# Side-chain choices in a minibinder for Synechococcus 7,8-dihydroneopterin aldolase

This site on Synechococcus 7,8-dihydroneopterin aldolase posed a mixed chemical problem. Tryptophans, leucines and a proline-rich loop offered nonpolar surface, but lay among charged and polar groups that are costly to bury without a partner. All structures and binding outcomes here were computed, and none was tested experimentally.

Target sequence: MFSAVRPLNNNPPAAHGDAIHVEGLKVWARVGVLPEERSLGQWFVVDLTIWLDLAPAGRSDDLSLTVDYGQAVAALQACAEQVVCHTVECFSEQLLDQVGEIYGPWPVRLILRKCHPPIPGFDGSISVERWRFAG

Starting 92-residue minibinder: RRRRRRHRRRRHRDDDDEVEEALPEFLFLLRWFLQLIADFFEYIRWRPKNNKSVTRAEFAEYISTLLDILRRVLRQLREYLRARRRRRRRRR

In silico complex, binder last:
Amino acid sequence: MFSAVRPLNNNPPAAHGDAIHVEGLKVWARVGVLPEERSLGQWFVVDLTIWLDLAPAGRSDDLSLTVDYGQAVAALQACAEQVVCHTVECFSEQLLDQVGEIYGPWPVRLILRKCHPPIPGFDGSISVERWRFAG
Amino acid sequence: RRRRRRHRRRRHRDDDDEVEEALPEFLFLLRWFLQLIADFFEYIRWRPKNNKSVTRAEFAEYISTLLDILRRVLRQLREYLRARRRRRRRRR
Repeated sequence: MFSAVRPLNNNPPAAHGDAIHVEGLKVWARVGVLPEERSLGQWFVVDLTIWLDLAPAGRSDDLSLTVDYGQAVAALQACAEQVVCHTVECFSEQLLDQVGEIYGPWPVRLILRKCHPPIPGFDGSISVERWRFAG
Repeated sequence: RRRRRRHRRRRHRDDDDEVEEALPEFLFLLRWFLQLIADFFEYIRWRPKNNKSVTRAEFAEYISTLLDILRRVLRQLREYLRARRRRRRRRR
């Protein structure tokens, strides 16, 4: 058995584990195949994960060594207010582009959920998970 | 493919099919309409930081679109009731 699984290692894999999570960002956006979805809008939830080594900022309390997630929240909200798309995929691409405008080519994950899709016989939600990596 | 047609025919009556097809569409449209109303109320309350209201023009646009959907709900309700009335007449 491969013991590199390290369940006995109490240190998280710092290079892979450190992240800032922006969770539960609720936005209203005019996205959907139906014309009513694009004219009225509907609720989406955005989760954004930003991977970076948090120890330098944690040791120094130096803002220049971390990312401004407040700026990301504002940009994602502004994007949602302006977007008109048929697909969740298109909306997710524009959200990622805004994050890329702020941070450059940076390792992030974005999950975009359409909260109440108007699909007959379906009461759940639809989401897409998107990744960008350091260039 | 012929087996699927025969199986479906065993289950079909023209009036029962109309009612069974019309009711799900009506319920979908009604549920969607109610969901849009609930989401709109949440949106008004959310927007922005409790200090702003929806503009008059923006509110009018929402109401206009909701009325269009309501008309579709009512049309589908009439289709359901018409189909149900036809089934009742044939069963008498």

The binder's first helix ran from the target's P118–P120 loop to its strand residues W28 and W43, while the second faced target E36 and L40. Each variant was made from, and compared with, the best design so far. All substitutions were in the binder.

## R2P/Y43H/K52R

This variant's affinity was estimated to be lower than the starting design's. Binder H43 still lay against target W28 and W43, and neither loop position had a lasting contact before or after. The smaller, more polar ring may have covered the tryptophans less well.

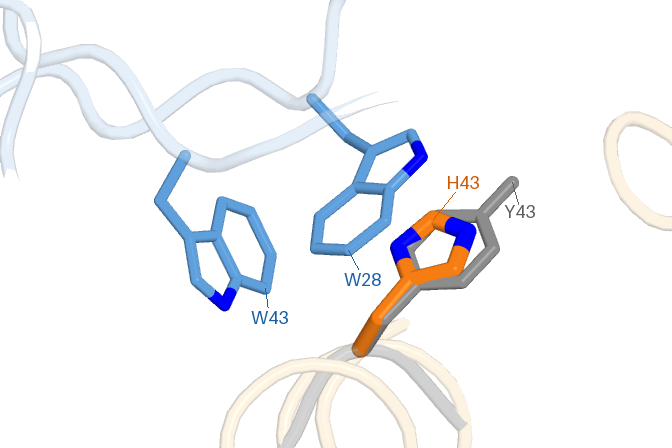
Y43H beside target W28 and W43, with the old side chain gray, the new one orange and target residues blue. Throughout, dashed lines are the polar contacts of just the one model drawn; a bond that most other predictions lack is treated as absent in the text.

## E42L/E61D/L66N

The predicted verdict was a large loss. Binder E42 had formed a salt bridge with target K26 and a hydrogen bond to target W43; leucine could make neither and only grazed the tryptophan. Binder D61 gained a salt bridge with target R30, while N66 gave up a faint contact with target L40 and may have unsettled the helix packing.

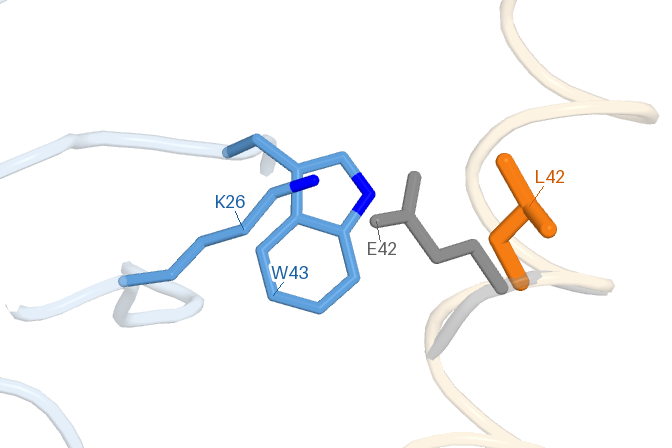
E42L beside target K26 and W43.

## F28L/R31E/Y43F

Modelled binding was reduced. Binder F28 had spanned target P118, I119 and P120, whereas leucine reached only P120. Binder E31 lost the arginine's salt bridge with target D123, and F43 retained the tryptophan contacts. Poorer coverage of the loop was a plausible cause, though untested alone.

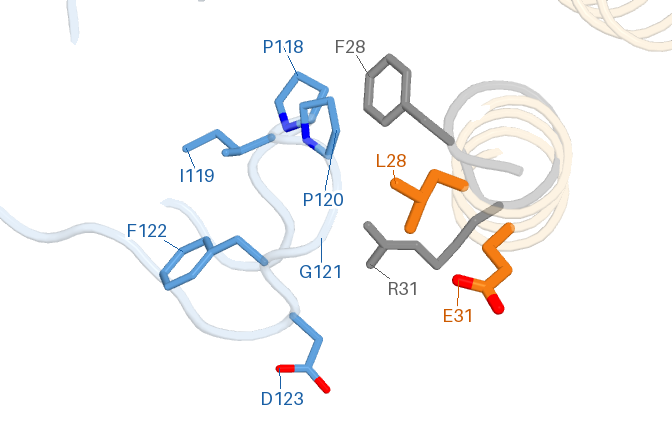
F28L/R31E beside target residues P118 through D123.

## R31Y/Y62L/I69A

Affinity was predicted to fall sharply. Binder Y31 lost the bridge to target D123, L62 left target L40, and A69 scarcely reached target E36, which isoleucine had rested against. Shortening I69 may have left a gap, but the causes could not be separated.

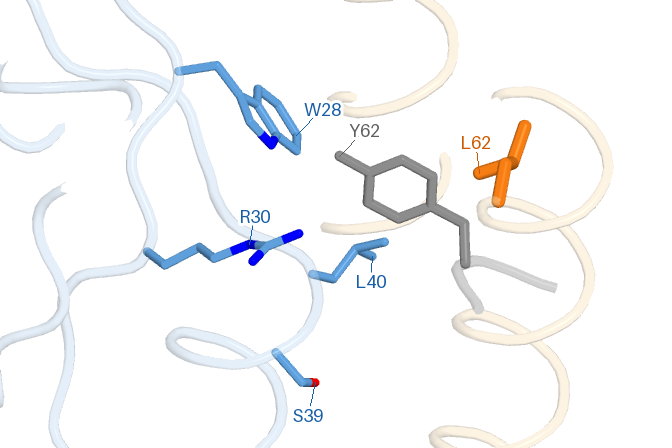
Y62L near target W28, R30, S39 and L40.

## Q35M/D39E/T65E

Predicted affinity was severely compromised. Binder M35 and E39 both touched target H116, but the hydrogen bonds that Q35 and D39 had made to it vanished. Methionine lacks the amide, and glutamate probably reached too far. Binder E65 also shifted from target E36 toward S39, keeping a now charged side chain against target L40.

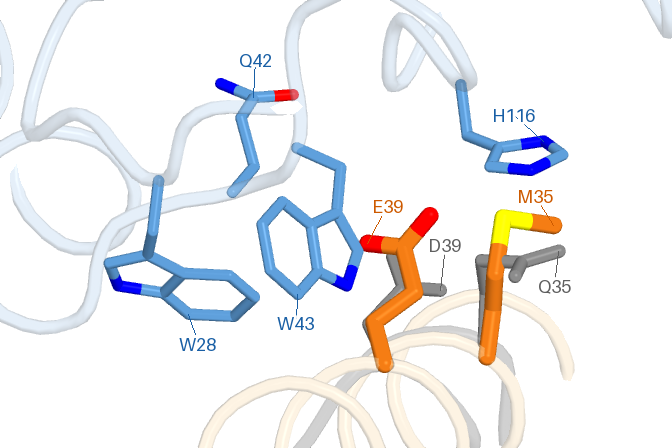
D39E/Q35M near target W28, Q42, W43 and H116.

## W32R/Q35S/E42Y

The binder's modelled hold became far looser, and no reliable bound arrangement emerged. Binder W32 had lain across target L34, E36 and P118, a largely nonpolar patch probably ill suited to arginine. The side chains that had bonded to target H116 and K26 from binder positions 35 and 42 were replaced too.

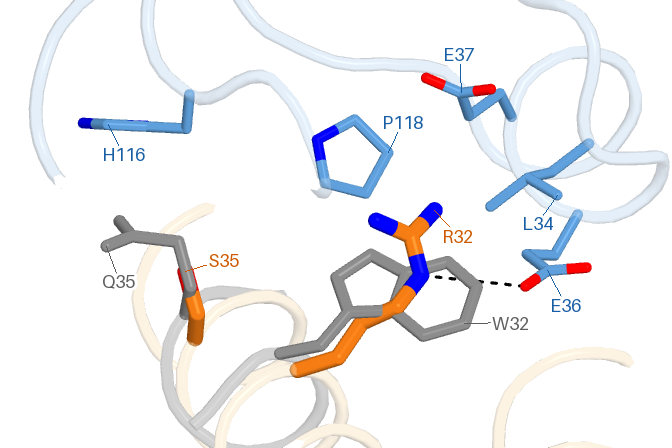
W32R/Q35S near target L34, E36, E37, H116 and P118.

## D39I/I69H/R72Q

Estimated affinity was far below that of the best design so far, and the binder could not be placed with confidence. Isoleucine could not reproduce the side-chain hydrogen bond from binder D39 to target H116. Binder I69 and R72, which had supplied packing and a countercharge for target E36, were also gone.

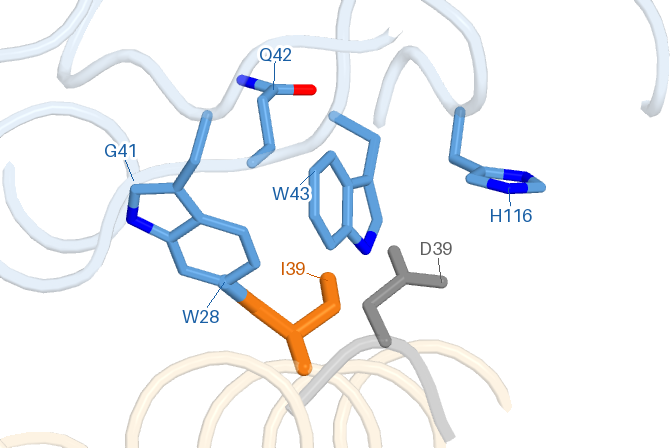
D39I near target W28, Q42, W43 and H116.

## E42L/Y43M/Y62W

This combination came out as a predicted loss. Binder M43 kept contact with target W28 and W43, and W62 with target L40. Binder L42 rested on target W43 without the glutamate's salt bridge or hydrogen bond, suggesting that nonpolar contact was an inadequate replacement.

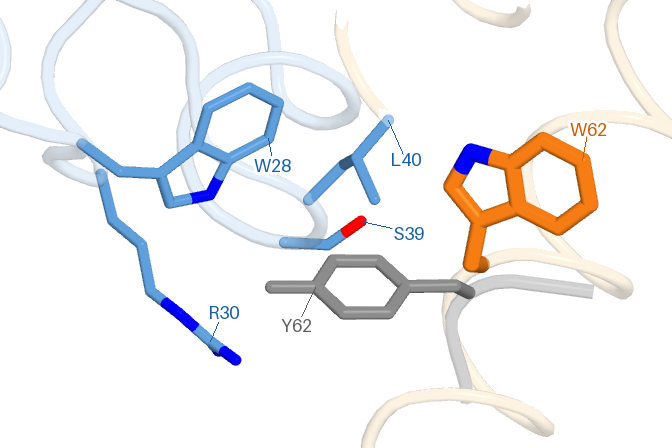
Y62W near target W28, R30, S39 and L40.

## F28Q/D39M/T65F

Computed binding was greatly reduced, with no dependable placement. Binder Q28 offered a polar group to the target's proline loop, and M39 removed the carboxylate that had engaged target H116. Binder F65 may also have crowded target E36 and L40.

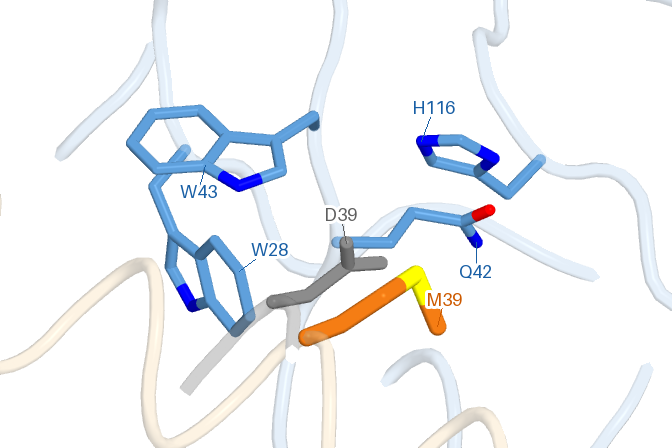
D39M near target W28, Q42, W43 and H116.

## F28H/E42F/Y43F

Affinity was expected to decrease. Binder H28 touched only P120 of the target loop. Binder F42 lay against target W43 but lost the glutamate's polar bonds, while F43 kept its tryptophan contacts. A ring alone was apparently insufficient at binder position 28 or 42, or both.

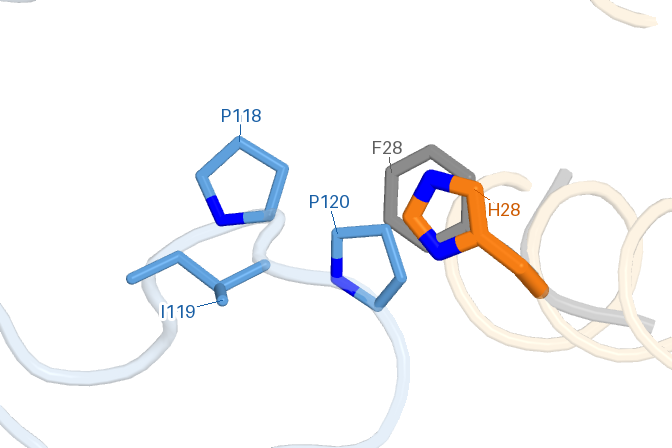
F28H beside target P118, I119 and P120.

## L36P/F40D/R72H

Predicted affinity was badly compromised, leaving the binding mode uncertain. Binder L36 had contacted target L40, and proline probably disrupted the first helix. Binder D40 introduced charge where phenylalanine had brushed target W28, and H72 was a poor stand-in for the arginine paired with target E36.

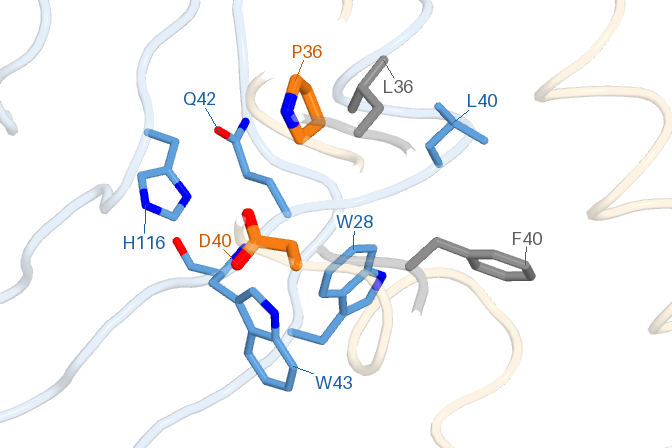
L36P/F40D, superimposed on the earlier design's pose, near target W28, L40, Q42, W43 and H116.

## F28L/L36V/E42I

The predicted grip was looser. Binder L28 lost target I119, and I42 lost the glutamate's polar bonds. Binder V36 added target W28 to its L40 contact, but the helix seemed to reseat: binder W32 traded target L34 for E37 and Q42, and hydrogen bonds from binder Q35 to target H116 and from binder D39 to the target W43 backbone disappeared.

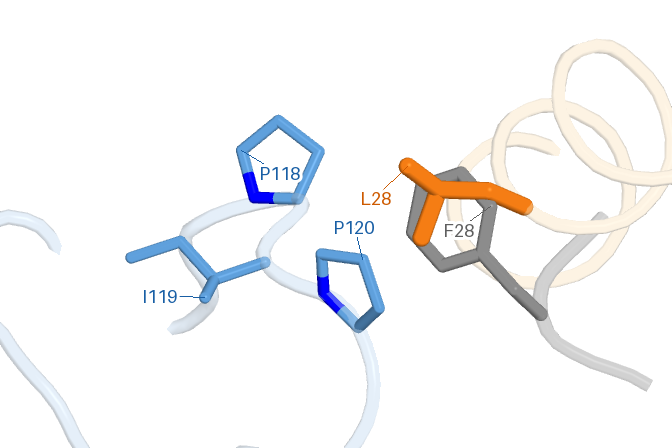
F28L beside target P118, I119 and P120.

## W32F/Y43W/I69L

Affinity was estimated to be lower than that of the best design so far. Binder F32 and W43 kept their predecessors' partners, but L69 only skimmed target E36, and binder D39 lost its backbone hydrogen bond with target W43. Even these conservative substitutions seemed to disturb the fit.

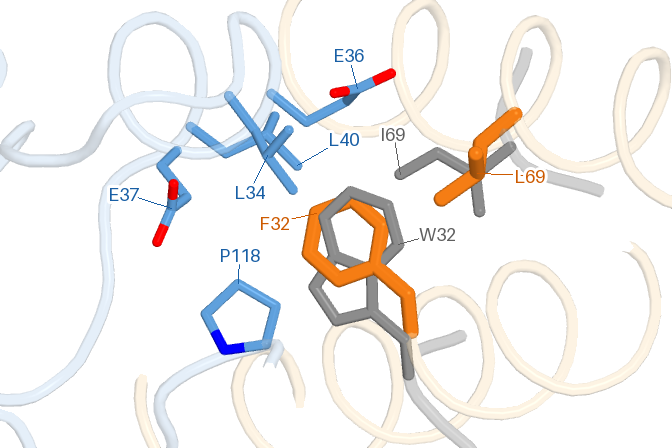
W32F/I69L near target L34, E36, E37, L40 and P118.

## R3F/Y62G/T65A

The computed verdict was a gain, and this variant became the best design so far. Binder G62 and A65 touched target L40 only lightly, and position 3 remained without a lasting contact. Meanwhile, binder F40 settled against target L40, and binder N51 formed a hydrogen bond with target E81. Trimming the second helix may have allowed closer seating, though no substitution was isolated.

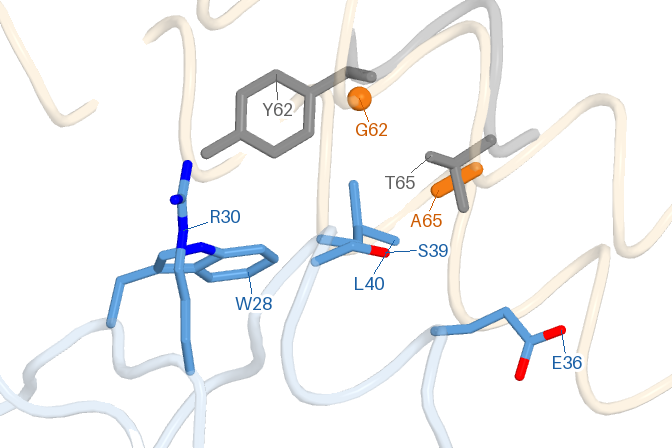
T65A/Y62G near target W28, R30, E36, S39 and L40.

## F28Y/Q35E/L66P

Predicted binding was much weaker than in the R3F/Y62G/T65A design. Binder Y28 reached only P120 of the target loop, and E35 lost the hydrogen bond to target H116. Binder P66 still touched target L40, as leucine had in this background, but probably strained the second helix.

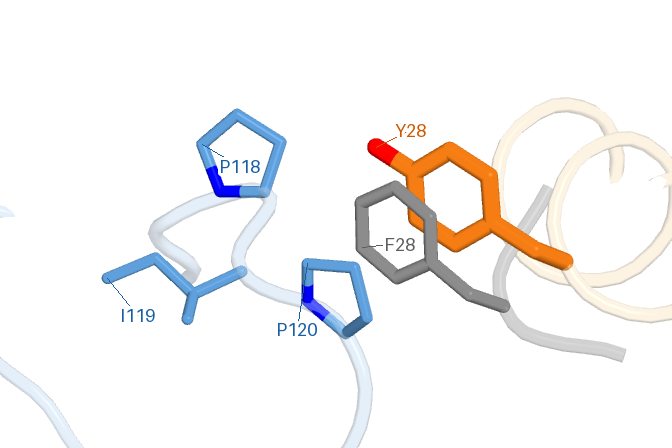
F28Y beside target P118, I119 and P120.

## F28L/F40G/E42V

Affinity was expected to drop steeply, and no trustworthy complex was obtained. Binder G40 removed the ring that had settled on target L40. This came on top of shrinking binder F28 at the proline loop and removing the charge that binder E42 had offered target K26.

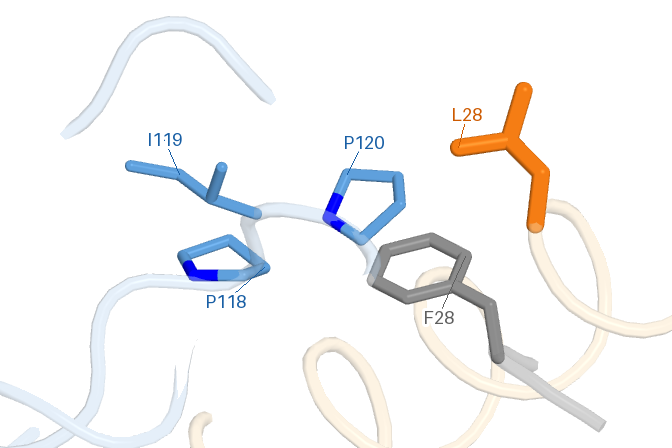
F28L, superimposed on the earlier design's pose, beside target P118, I119 and P120.

## R31E/L36M/E61I

Predicted affinity improved, and these substitutions were carried forward. Binder M36 kept target L40 and also reached Q42, perhaps through its longer, flexible side chain. Binder F40 gained contact with target W28, and binder D68 with target E36. Binder E31 and I61 gave up salt bridges with target D123 and R30, and the bond from binder N51 to target E81 disappeared, so added packing apparently outweighed these polar contacts.

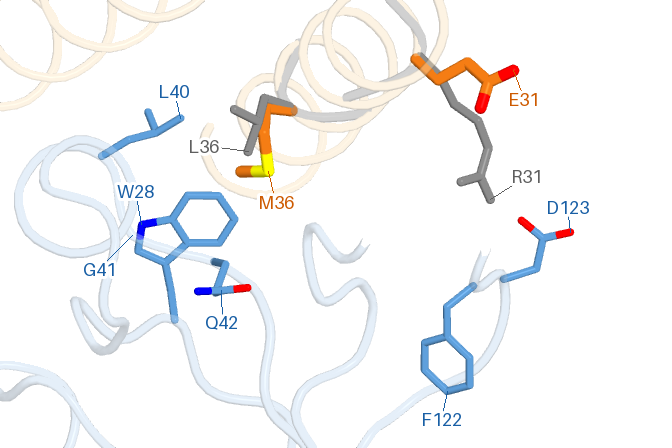
L36M/R31E near target W28, L40, Q42 and D123.

## What this target wants from a binder

The best design overall combined R3F/Y62G/T65A with R31E/L36M/E61I. It was predicted to bind far better than the start, through a confidently modelled interface.

Final sequence: RRFRRRHRRRRHRDDDDEVEEALPEFLFLLEWFLQMIADFFEYIRWRPKNNKSVTRAEFAIGISALLDILRRVLRQLREYLRARRRRRRRRR

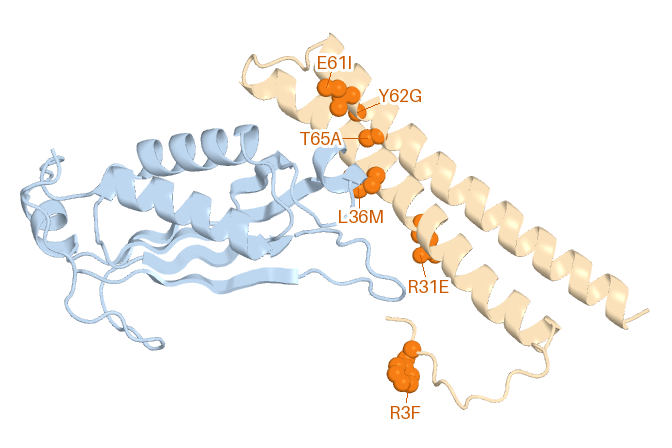
The final complex, with the target pale blue, the binder pale orange and side chains differing from the start as orange spheres.

Because substitutions always came in groups, preferences at single positions remain inferences. The predictions favor large nonpolar surfaces along the binder's first helix: F28 across target P118–P120, W32 over target L34 and P118, F40 against target W28 and L40, and Y43 and W46 at the target's tryptophans. Methionine suited binder position 36, beside target L40 and Q42.

They also favor well-matched polar partners: binder Q35 and D39 for target H116, binder E42 for target K26 and W43, and binder R72, with I69 packed alongside, for target E36. Every variant that replaced one of these fared worse. By contrast, the salt bridges to target D123 and R30 appeared dispensable.

Near target L40, the predictions favor small side chains at binder positions 62 and 65, with L66 retained. They argue against proline within either helix, charge or glycine at binder position 40, and trading the central hydrogen bonds for hydrophobic bulk.